Exploring mutations in a minibinder against a DUF1272 protein

The target is a small, cysteine-rich DUF1272 domain-containing protein, and the sequence used here may represent just one domain of it.

Target sequence: MALTMRDRCERCETAVLPPDASARICSYECTFCPACSDAMRHVCPNCGGELLPRPRRARADGGS

The binder is a helical minibinder of 86 residues.

Starting sequence: SNFPSENMTIEEFREFVKKHPAFILMVADEVLSAGDAEELERYFERKAERAGGGMARMYRIFAAVLKKNPEALEIMKEVAEEILNS

Predicted structure:
């Protein structure tokens, strides 16, 4: 089961977060842009857990 | 209670938001600028329509509490001010 890569910040709703963008997520995969995560002091407003950097995907298949 | 619900009493709501202020921090600007509980309730209902799963649930819970307990707005403003002034 792969990580859900939400493409839009759930707080501001304007930041576009493609799979290679910097984003922060909680363990339930609520997803926020870095600025909104900073404003929320890196605490998920839904679960109360930490918001950590989402692993970035490479844009081209090739991994490493 | 450990779980928020649409049927929280106003005292349970106060305890919840004080213990778990992250939702209020997320929406602090909107809380502080709201003119009344109905305005904020409608804002949360609109956000719930666009939000994903768990976030939509939280918006709906807060909207429901505001609908049943307009004084919840004052509680939310108090918490928002505490967070922003800390």
């Amino acid at each position: 089961m792969a990580l859900t890569m939400r493409d839009r910040c759930e707080r501001c709703e304007t930041a576009v977060l493609p799979p290679d963008a910097s984003a922060r997520i909680c363990s339930y995969e609520c997803t926020f842009c870095p600025a909104c995560s900073d404003a929320m002091r890196h605490v998920c407003p839904n679960c109360g857990g930490e918001l950590l950097p989402r692993p970035r995907r490479a844009r081209a298949d090739g991994g490493s | 209670s450990n779980f928020p619900s649409e049927n929280m009493t106003i005292e349970e709501f106060r305890e919840f938001v004080k213990k778990h202020p992250a939702f209020i921090l997320m929406v602090a600007d909107e809380v502080l600028s709201a003119g009344d509980a109905e305005e904020l309730e409608r804002y949360f209902e609109r956000k719930a329509e666009r939000a994903g799963g768990g976030m939509a649930r939280m918006y709906r819970i807060f909207a429901a509490v505001l609908k049943k307990n307009p004084e919840a707005l004052e509680i939310m403003k108090e918490v928002a001010e505490e967070i922003l002034n800390s």

The site on the target consists mostly of loops. One carries the charged residues Glu10, Arg11 and Glu13, and another carries Arg41, Val43, Cys44, Pro45 and Asn46. Phe32 contributes from a strand, and Ala39 and Met40 from a helix. Every structure and binding effect described here is a computer prediction, not a measurement.

The binder initially meets this surface with helices 2, 4, 5 and 6. Each candidate is made from the working design, the best sequence so far, and is compared with it.

The first candidate combines A22P, L25Y and R50E. In binder helix 2, Ala22 rests against target Val43 and Leu25 against Met40 and Arg41, while Arg50 in helix 4 forms a salt bridge with target Glu13 and a backbone hydrogen bond to Arg8. Predicted binding is weaker. The candidate cannot be placed reliably on the target, so its contacts are unknown. Proline may disturb the helix and glutamate may repel Glu13, but the effects cannot be separated.

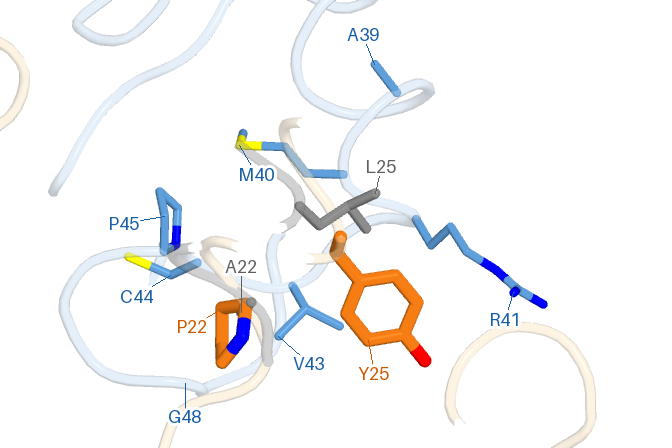
L25Y and A22P near target Met40, Arg41, Val43 and Pro45, with old side chains in gray, new ones in orange and target residues in blue. These views use one predicted model apiece and draw its polar contacts as dashes; the description keeps to bonds found in a majority of the models.

A22V alone enlarges the binder alanine that touches target Val43. The result is a predicted loss, with no dependable model of the complex. Valine branches close to the backbone and suits helices less well than alanine, so crowding or helix strain could be responsible.

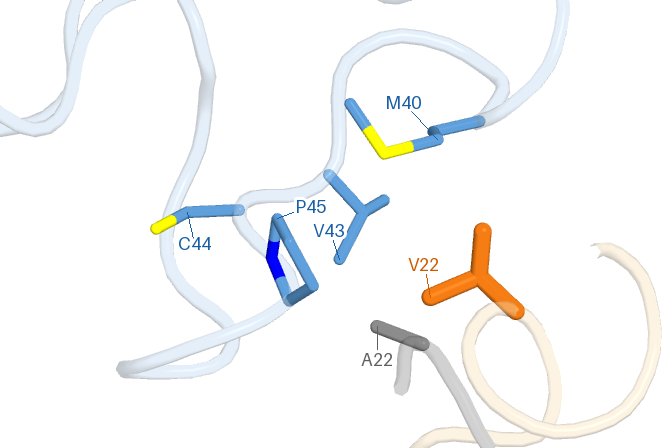
A22V beside target Met40, Val43, Cys44 and Pro45.

G52S changes a binder loop glycine that only grazes target Arg6 and Glu10. This brings a predicted gain, and Ser52 enters the working design. The serine makes a hydrogen bond to Arg6, which probably explains the benefit: a small polar residue can engage a nearby arginine while demanding little extra room.

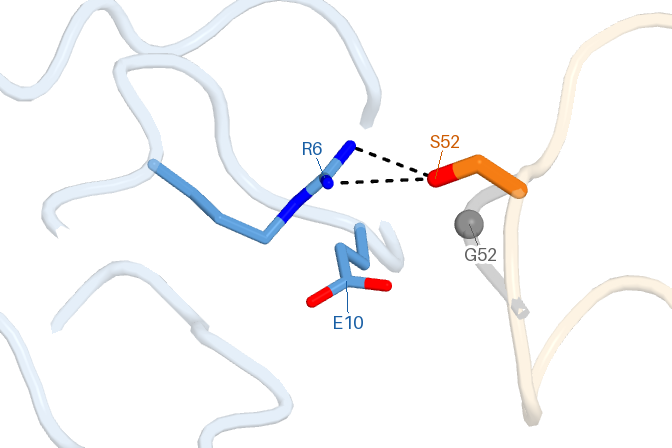
G52S with target Arg6 and Glu10.

With Ser52 in place, A22V again replaces the binder methyl group facing target Val43. The predicted loss is large, and the bound arrangement is once more uncertain. Seeing the same direction in two backgrounds strengthens the inference that this position needs a small residue.

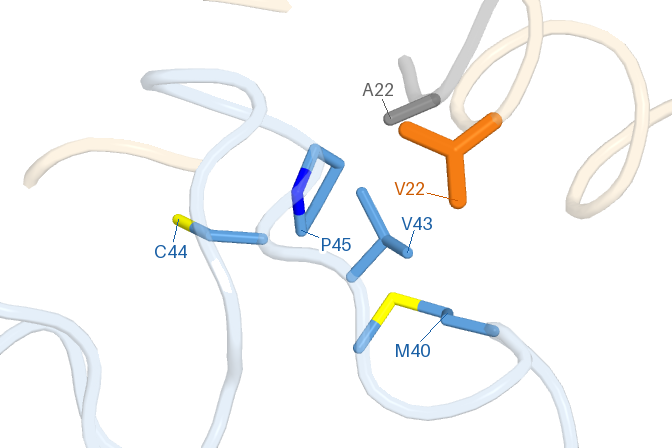
A22V and the target surface formed by Met40, Val43, Cys44 and Pro45.

L25F puts an aromatic ring in helix 2, where the binder's leucine lies against target Met40 and Arg41. Predicted binding becomes much weaker. Phe25 keeps both neighbors and also reaches target Ala39, but binder Ile83 and Ser86 lose their hydrogen bonds to Arg41. The ring may shift that arginine away from the binder's C-terminal end, so a contact gained locally could cost more elsewhere.

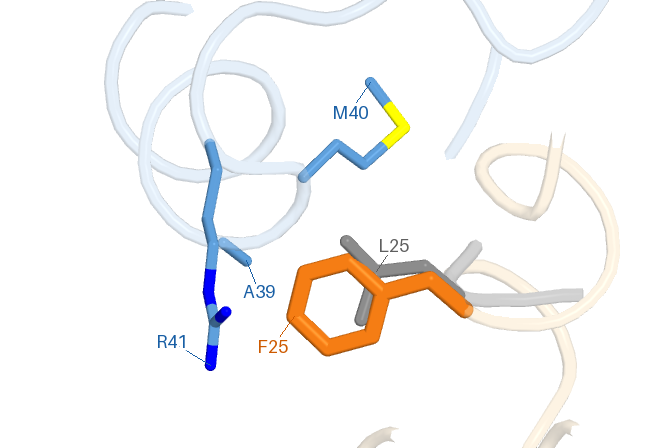
L25F next to target Ala39, Met40 and Arg41.

I10L alters a residue in binder helix 1 that has no lasting contact with the target. A predicted loss follows. Leu10 also stays clear of the target, so the contacts do not explain the result.

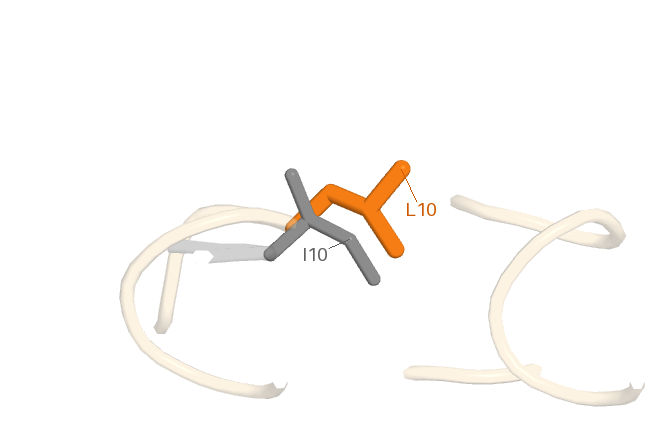
I10L, with no target residue near enough to be drawn.

The next candidate carries L25K, R50N and I83M. Binder Leu25 touches target Met40 and Arg41, Arg50 pairs with target Glu13, and Ile83 in helix 6 makes a backbone hydrogen bond to Arg41. Binding is predicted to be much weaker, and no trustworthy placement emerges. Lysine brings a positive charge toward Arg41 and asparagine cannot form a salt bridge, though none of the three mutations can be singled out.

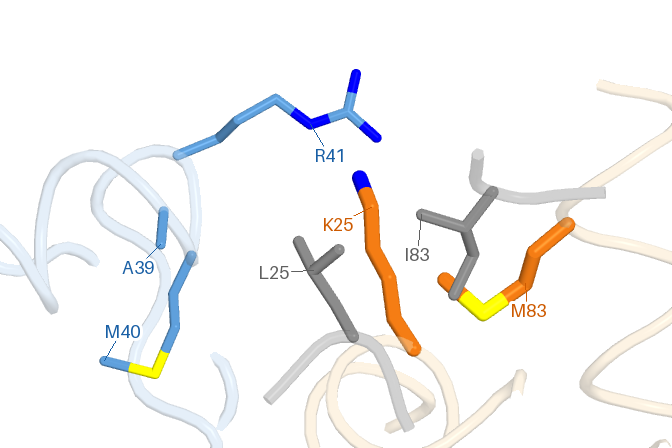
L25K and I83M around target Ala39, Met40 and Arg41.

G54E adds an acidic side chain in binder helix 5, where glycine makes only glancing contact with target Asn46. The candidate shows a predicted loss, even though Glu54 now lies against target Tyr28 and Asn46. The added contact may not repay the cost of changing the local backbone preferences.

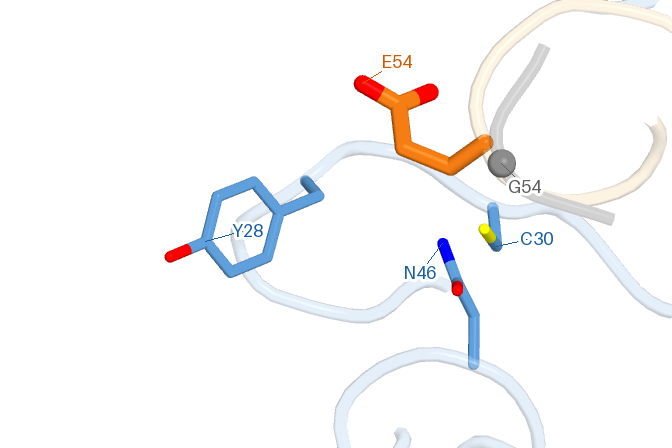
G54E near target Tyr28, Cys30 and Asn46.

F3Y, L25E and R50M come together. Binder Phe3 sits in a loop without a regular target partner, Leu25 covers target Met40 and Arg41, and Arg50 bridges to target Glu13. The combination gives a large predicted loss and leaves the binding geometry unresolved. Plausible costs include putting a charge against nonpolar Met40 and removing a positive partner from Glu13.

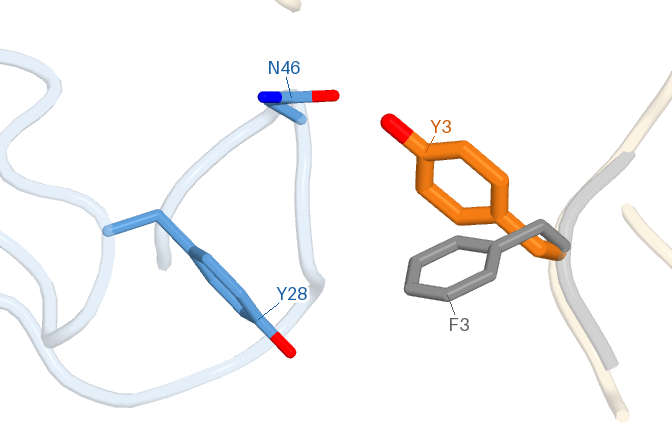
F3Y near target Tyr28 and Asn46, with the candidate superimposed on the earlier design's pose.

G54A adds just a methyl group to the binder glycine at the edge of target Asn46. Predicted binding is weaker. Ala54 makes fuller contact with Asn46, and alanine usually favors helices, so neither the contacts nor helix preference accounts for the loss.

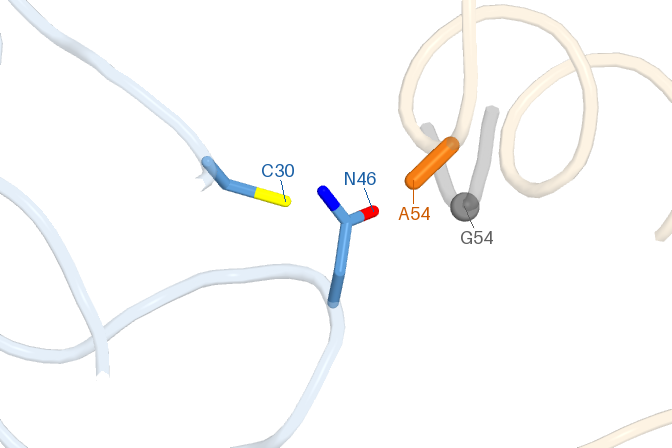
G54A beside target Cys30 and Asn46.

G54S places a small polar side chain at the same binder position, where glycine skims target Asn46. This too is a predicted loss, and Gly54 stays. Both Ser54 and binder Met55 now touch Asn46, which suggests that simply covering more of this asparagine is not enough.

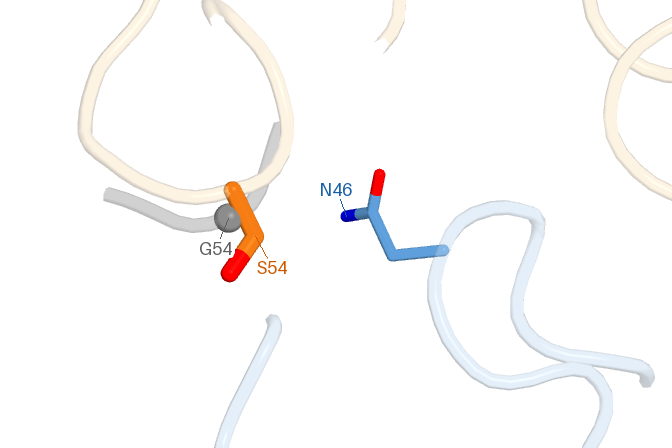
G54S with target Asn46.

A22L puts a longer hydrophobic side chain where binder Ala22 meets target Val43. Predicted binding is much weaker, and the complex cannot be modelled with confidence. Because leucine is comfortable in helices, lack of room is now the simplest explanation covering both leucine and valine.

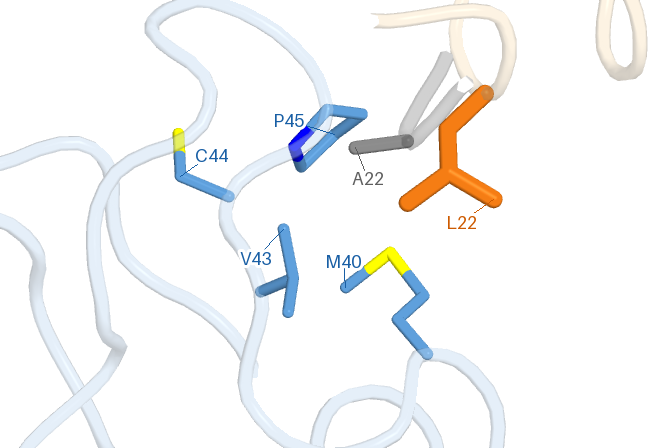
A22L among target Met40, Val43, Cys44 and Pro45.

Another candidate joins L25Y, M58L and L84F. Binder Leu25 contacts target Met40 and Arg41, Met58 in helix 5 leans on target Asn46, and Leu84 in helix 6 just brushes Arg41. The outcome is a predicted loss. The new residues keep those neighbors, Tyr25 adds a backbone hydrogen bond to target Arg11, and binder Ala22 and Met55 reach target Pro45 and Asn46, respectively. However, binder Arg50 loses its salt bridge to Glu13, Met55 its contact with Phe32, and Ser86 its hydrogen bond to Arg41. These losses may outweigh the additions.

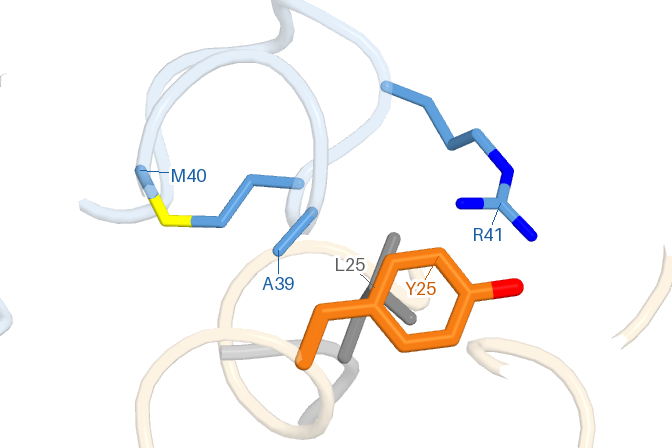
L25Y against target Ala39, Met40 and Arg41.

R50D, M55R and M58F change binder helices 4 and 5 together. Arg50 pairs with target Glu13, Met55 nestles among target Glu10, Phe32 and Pro45, and Met58 touches target Asn46. A large predicted loss results, without a reliable bound structure. Aspartate could repel Glu13, and arginine seems poorly suited to the partly nonpolar patch around position 55, but each mutation's share is unknown.

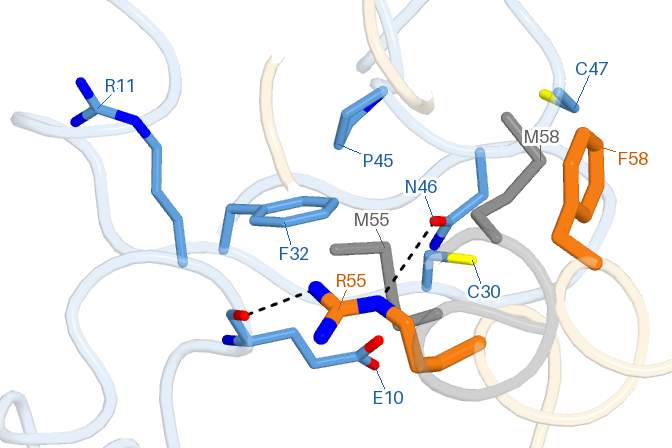
M55R and M58F with nearby target residues, including Glu10, Phe32, Pro45 and Asn46.

A28D, M58N and A80L form the next candidate. Binder Ala28, in a loop, and Ala80, in helix 6, have no persistent target contacts, while Met58 lies against target Asn46. Predicted binding is much stronger, and all three mutations join the working design.

Asn58 makes hydrogen bonds to target Asn46 and to the backbone of Pro45. Asp28 lightly touches target Arg11, and Leu80 still has no regular partner on the target. Elsewhere, binder Leu25 and Met55 gain backbone hydrogen bonds to Arg11 and Asn46, respectively, and Ala22 reaches Pro45. In exchange, binder Met26 gives up packing against Arg11 and Met40, and Met55 leaves Pro45. An amide can both donate and accept hydrogen bonds, so it plausibly suits this polar loop better than methionine does. Still, Asp28 might add electrostatic attraction and Leu80 might firm up the fold, so the credit belongs to the set.

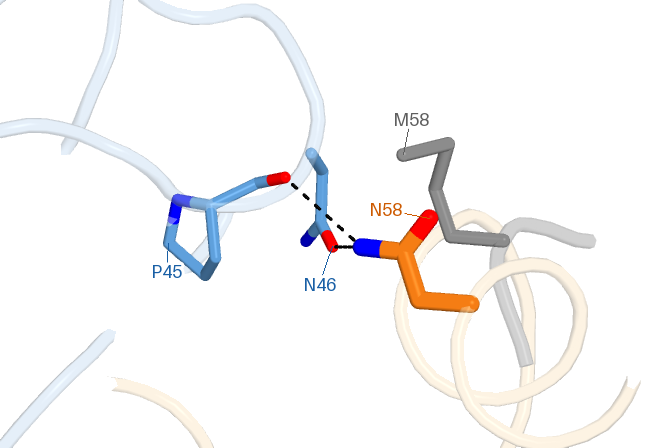
M58N beside target Pro45 and Asn46.

I83W introduces a bulky ring at the helix 6 residue that makes a backbone hydrogen bond to target Arg41. The predicted loss is large. Trp83 rests against Arg41, but that bond disappears, as do the contacts of binder Ser86 and Leu25 with Arg41 and the bond from binder Arg57 to the backbone of target Asn46. Binder Phe23 and Met26 gain some packing, apparently too little to offset the disturbed polar network.

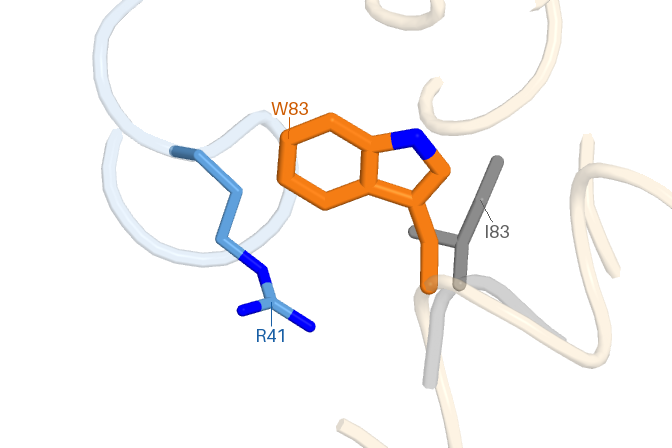
I83W with target Arg41.

G54P replaces the flexible binder glycine bordering target Asn46 with a rigid ring. Predicted binding is essentially unchanged, and the working design keeps glycine. Pro54 contacts Asn46, while binder Met55 loses both its packing and its backbone hydrogen bond there, perhaps an even exchange. The background differs from that of the earlier mutations at position 54, so proline cannot be ranked directly against them.

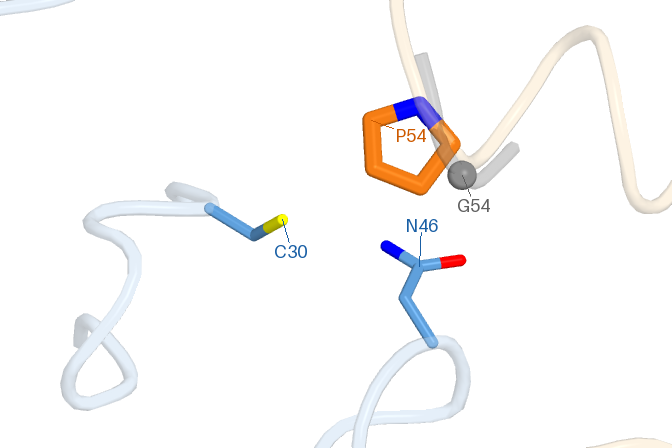
G54P near target Cys30 and Asn46.

F3M, F62H and L73F make up another candidate. Binder Phe3 now has a faint contact with target Asn46, whereas Phe62 in helix 5 and Leu73 in helix 6 have no sustained target contacts. Predicted binding is much weaker. None of the new residues holds on to the target, yet binder Met55 and Arg57 lose their hydrogen bonds to Asn46, and Met55 its packing there. Altered packing within the binder may shift helix 5, though the responsible mutation cannot be identified.

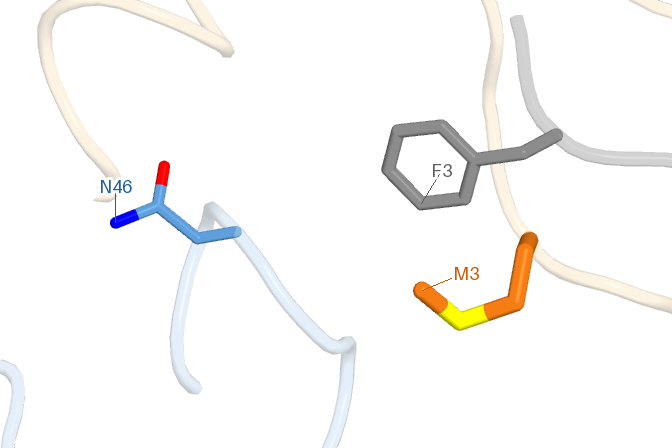
F3M and target Asn46.

The best design overall carries A28D, G52S, M58N and A80L, and shows a large predicted gain over the start. Its interface is modelled with confidence.

Final sequence: SNFPSENMTIEEFREFVKKHPAFILMVDDEVLSAGDAEELERYFERKAERASGGMARNYRIFAAVLKKNPEALEIMKEVLEEILNS

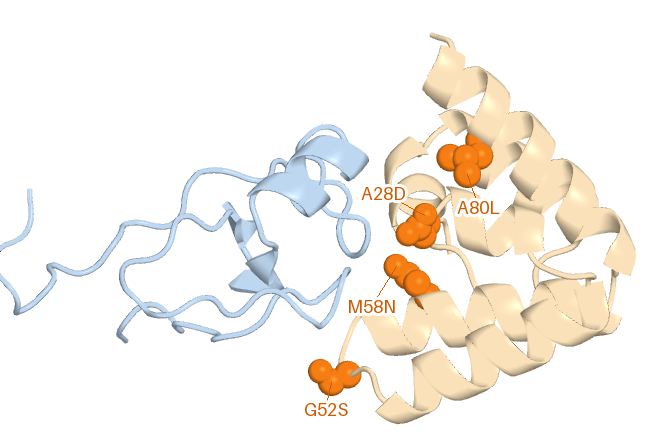
The final complex, with the target in pale blue, the binder in pale orange and the side chains that differ from the start as orange spheres.

Against this target, the predictions favor modestly sized nonpolar side chains surrounded by hydrogen bonds to the loops. In binder helix 2, that means a small alanine at position 22 against target Val43 and Pro45, leucine at 25 against Met40 and Arg41, and methionine at 26 against Pro45, with the latter two making backbone hydrogen bonds to Arg11. In helix 5, a flexible, uncharged Met55 spans target Glu10, Arg11, Phe32 and Asn46, while polar Arg57 and Asn58 bond to the loop around Asn46. The support for Asn58 comes only in company with Asp28 and Leu80.

Around that center, the favored design pairs binder Lys47 with target Glu13 and holds target Arg41 through hydrogen bonds from Ile83 and Ser86. Serine is preferred to glycine at binder position 52, and Arg50 is retained, although neither is among the main contacts in the final model and Arg50 is only ever replaced alongside other residues.

The predictions argue against larger side chains at binder position 22, aromatic rings at 25 and 83, and, less directly, charges at 25 or 55. No replacement tried for Gly54 offers a predicted gain, and residues away from the interface are not automatically free to change. Above all, they discourage adding bulk at the expense of the hydrogen bonds to target Arg41 and Asn46.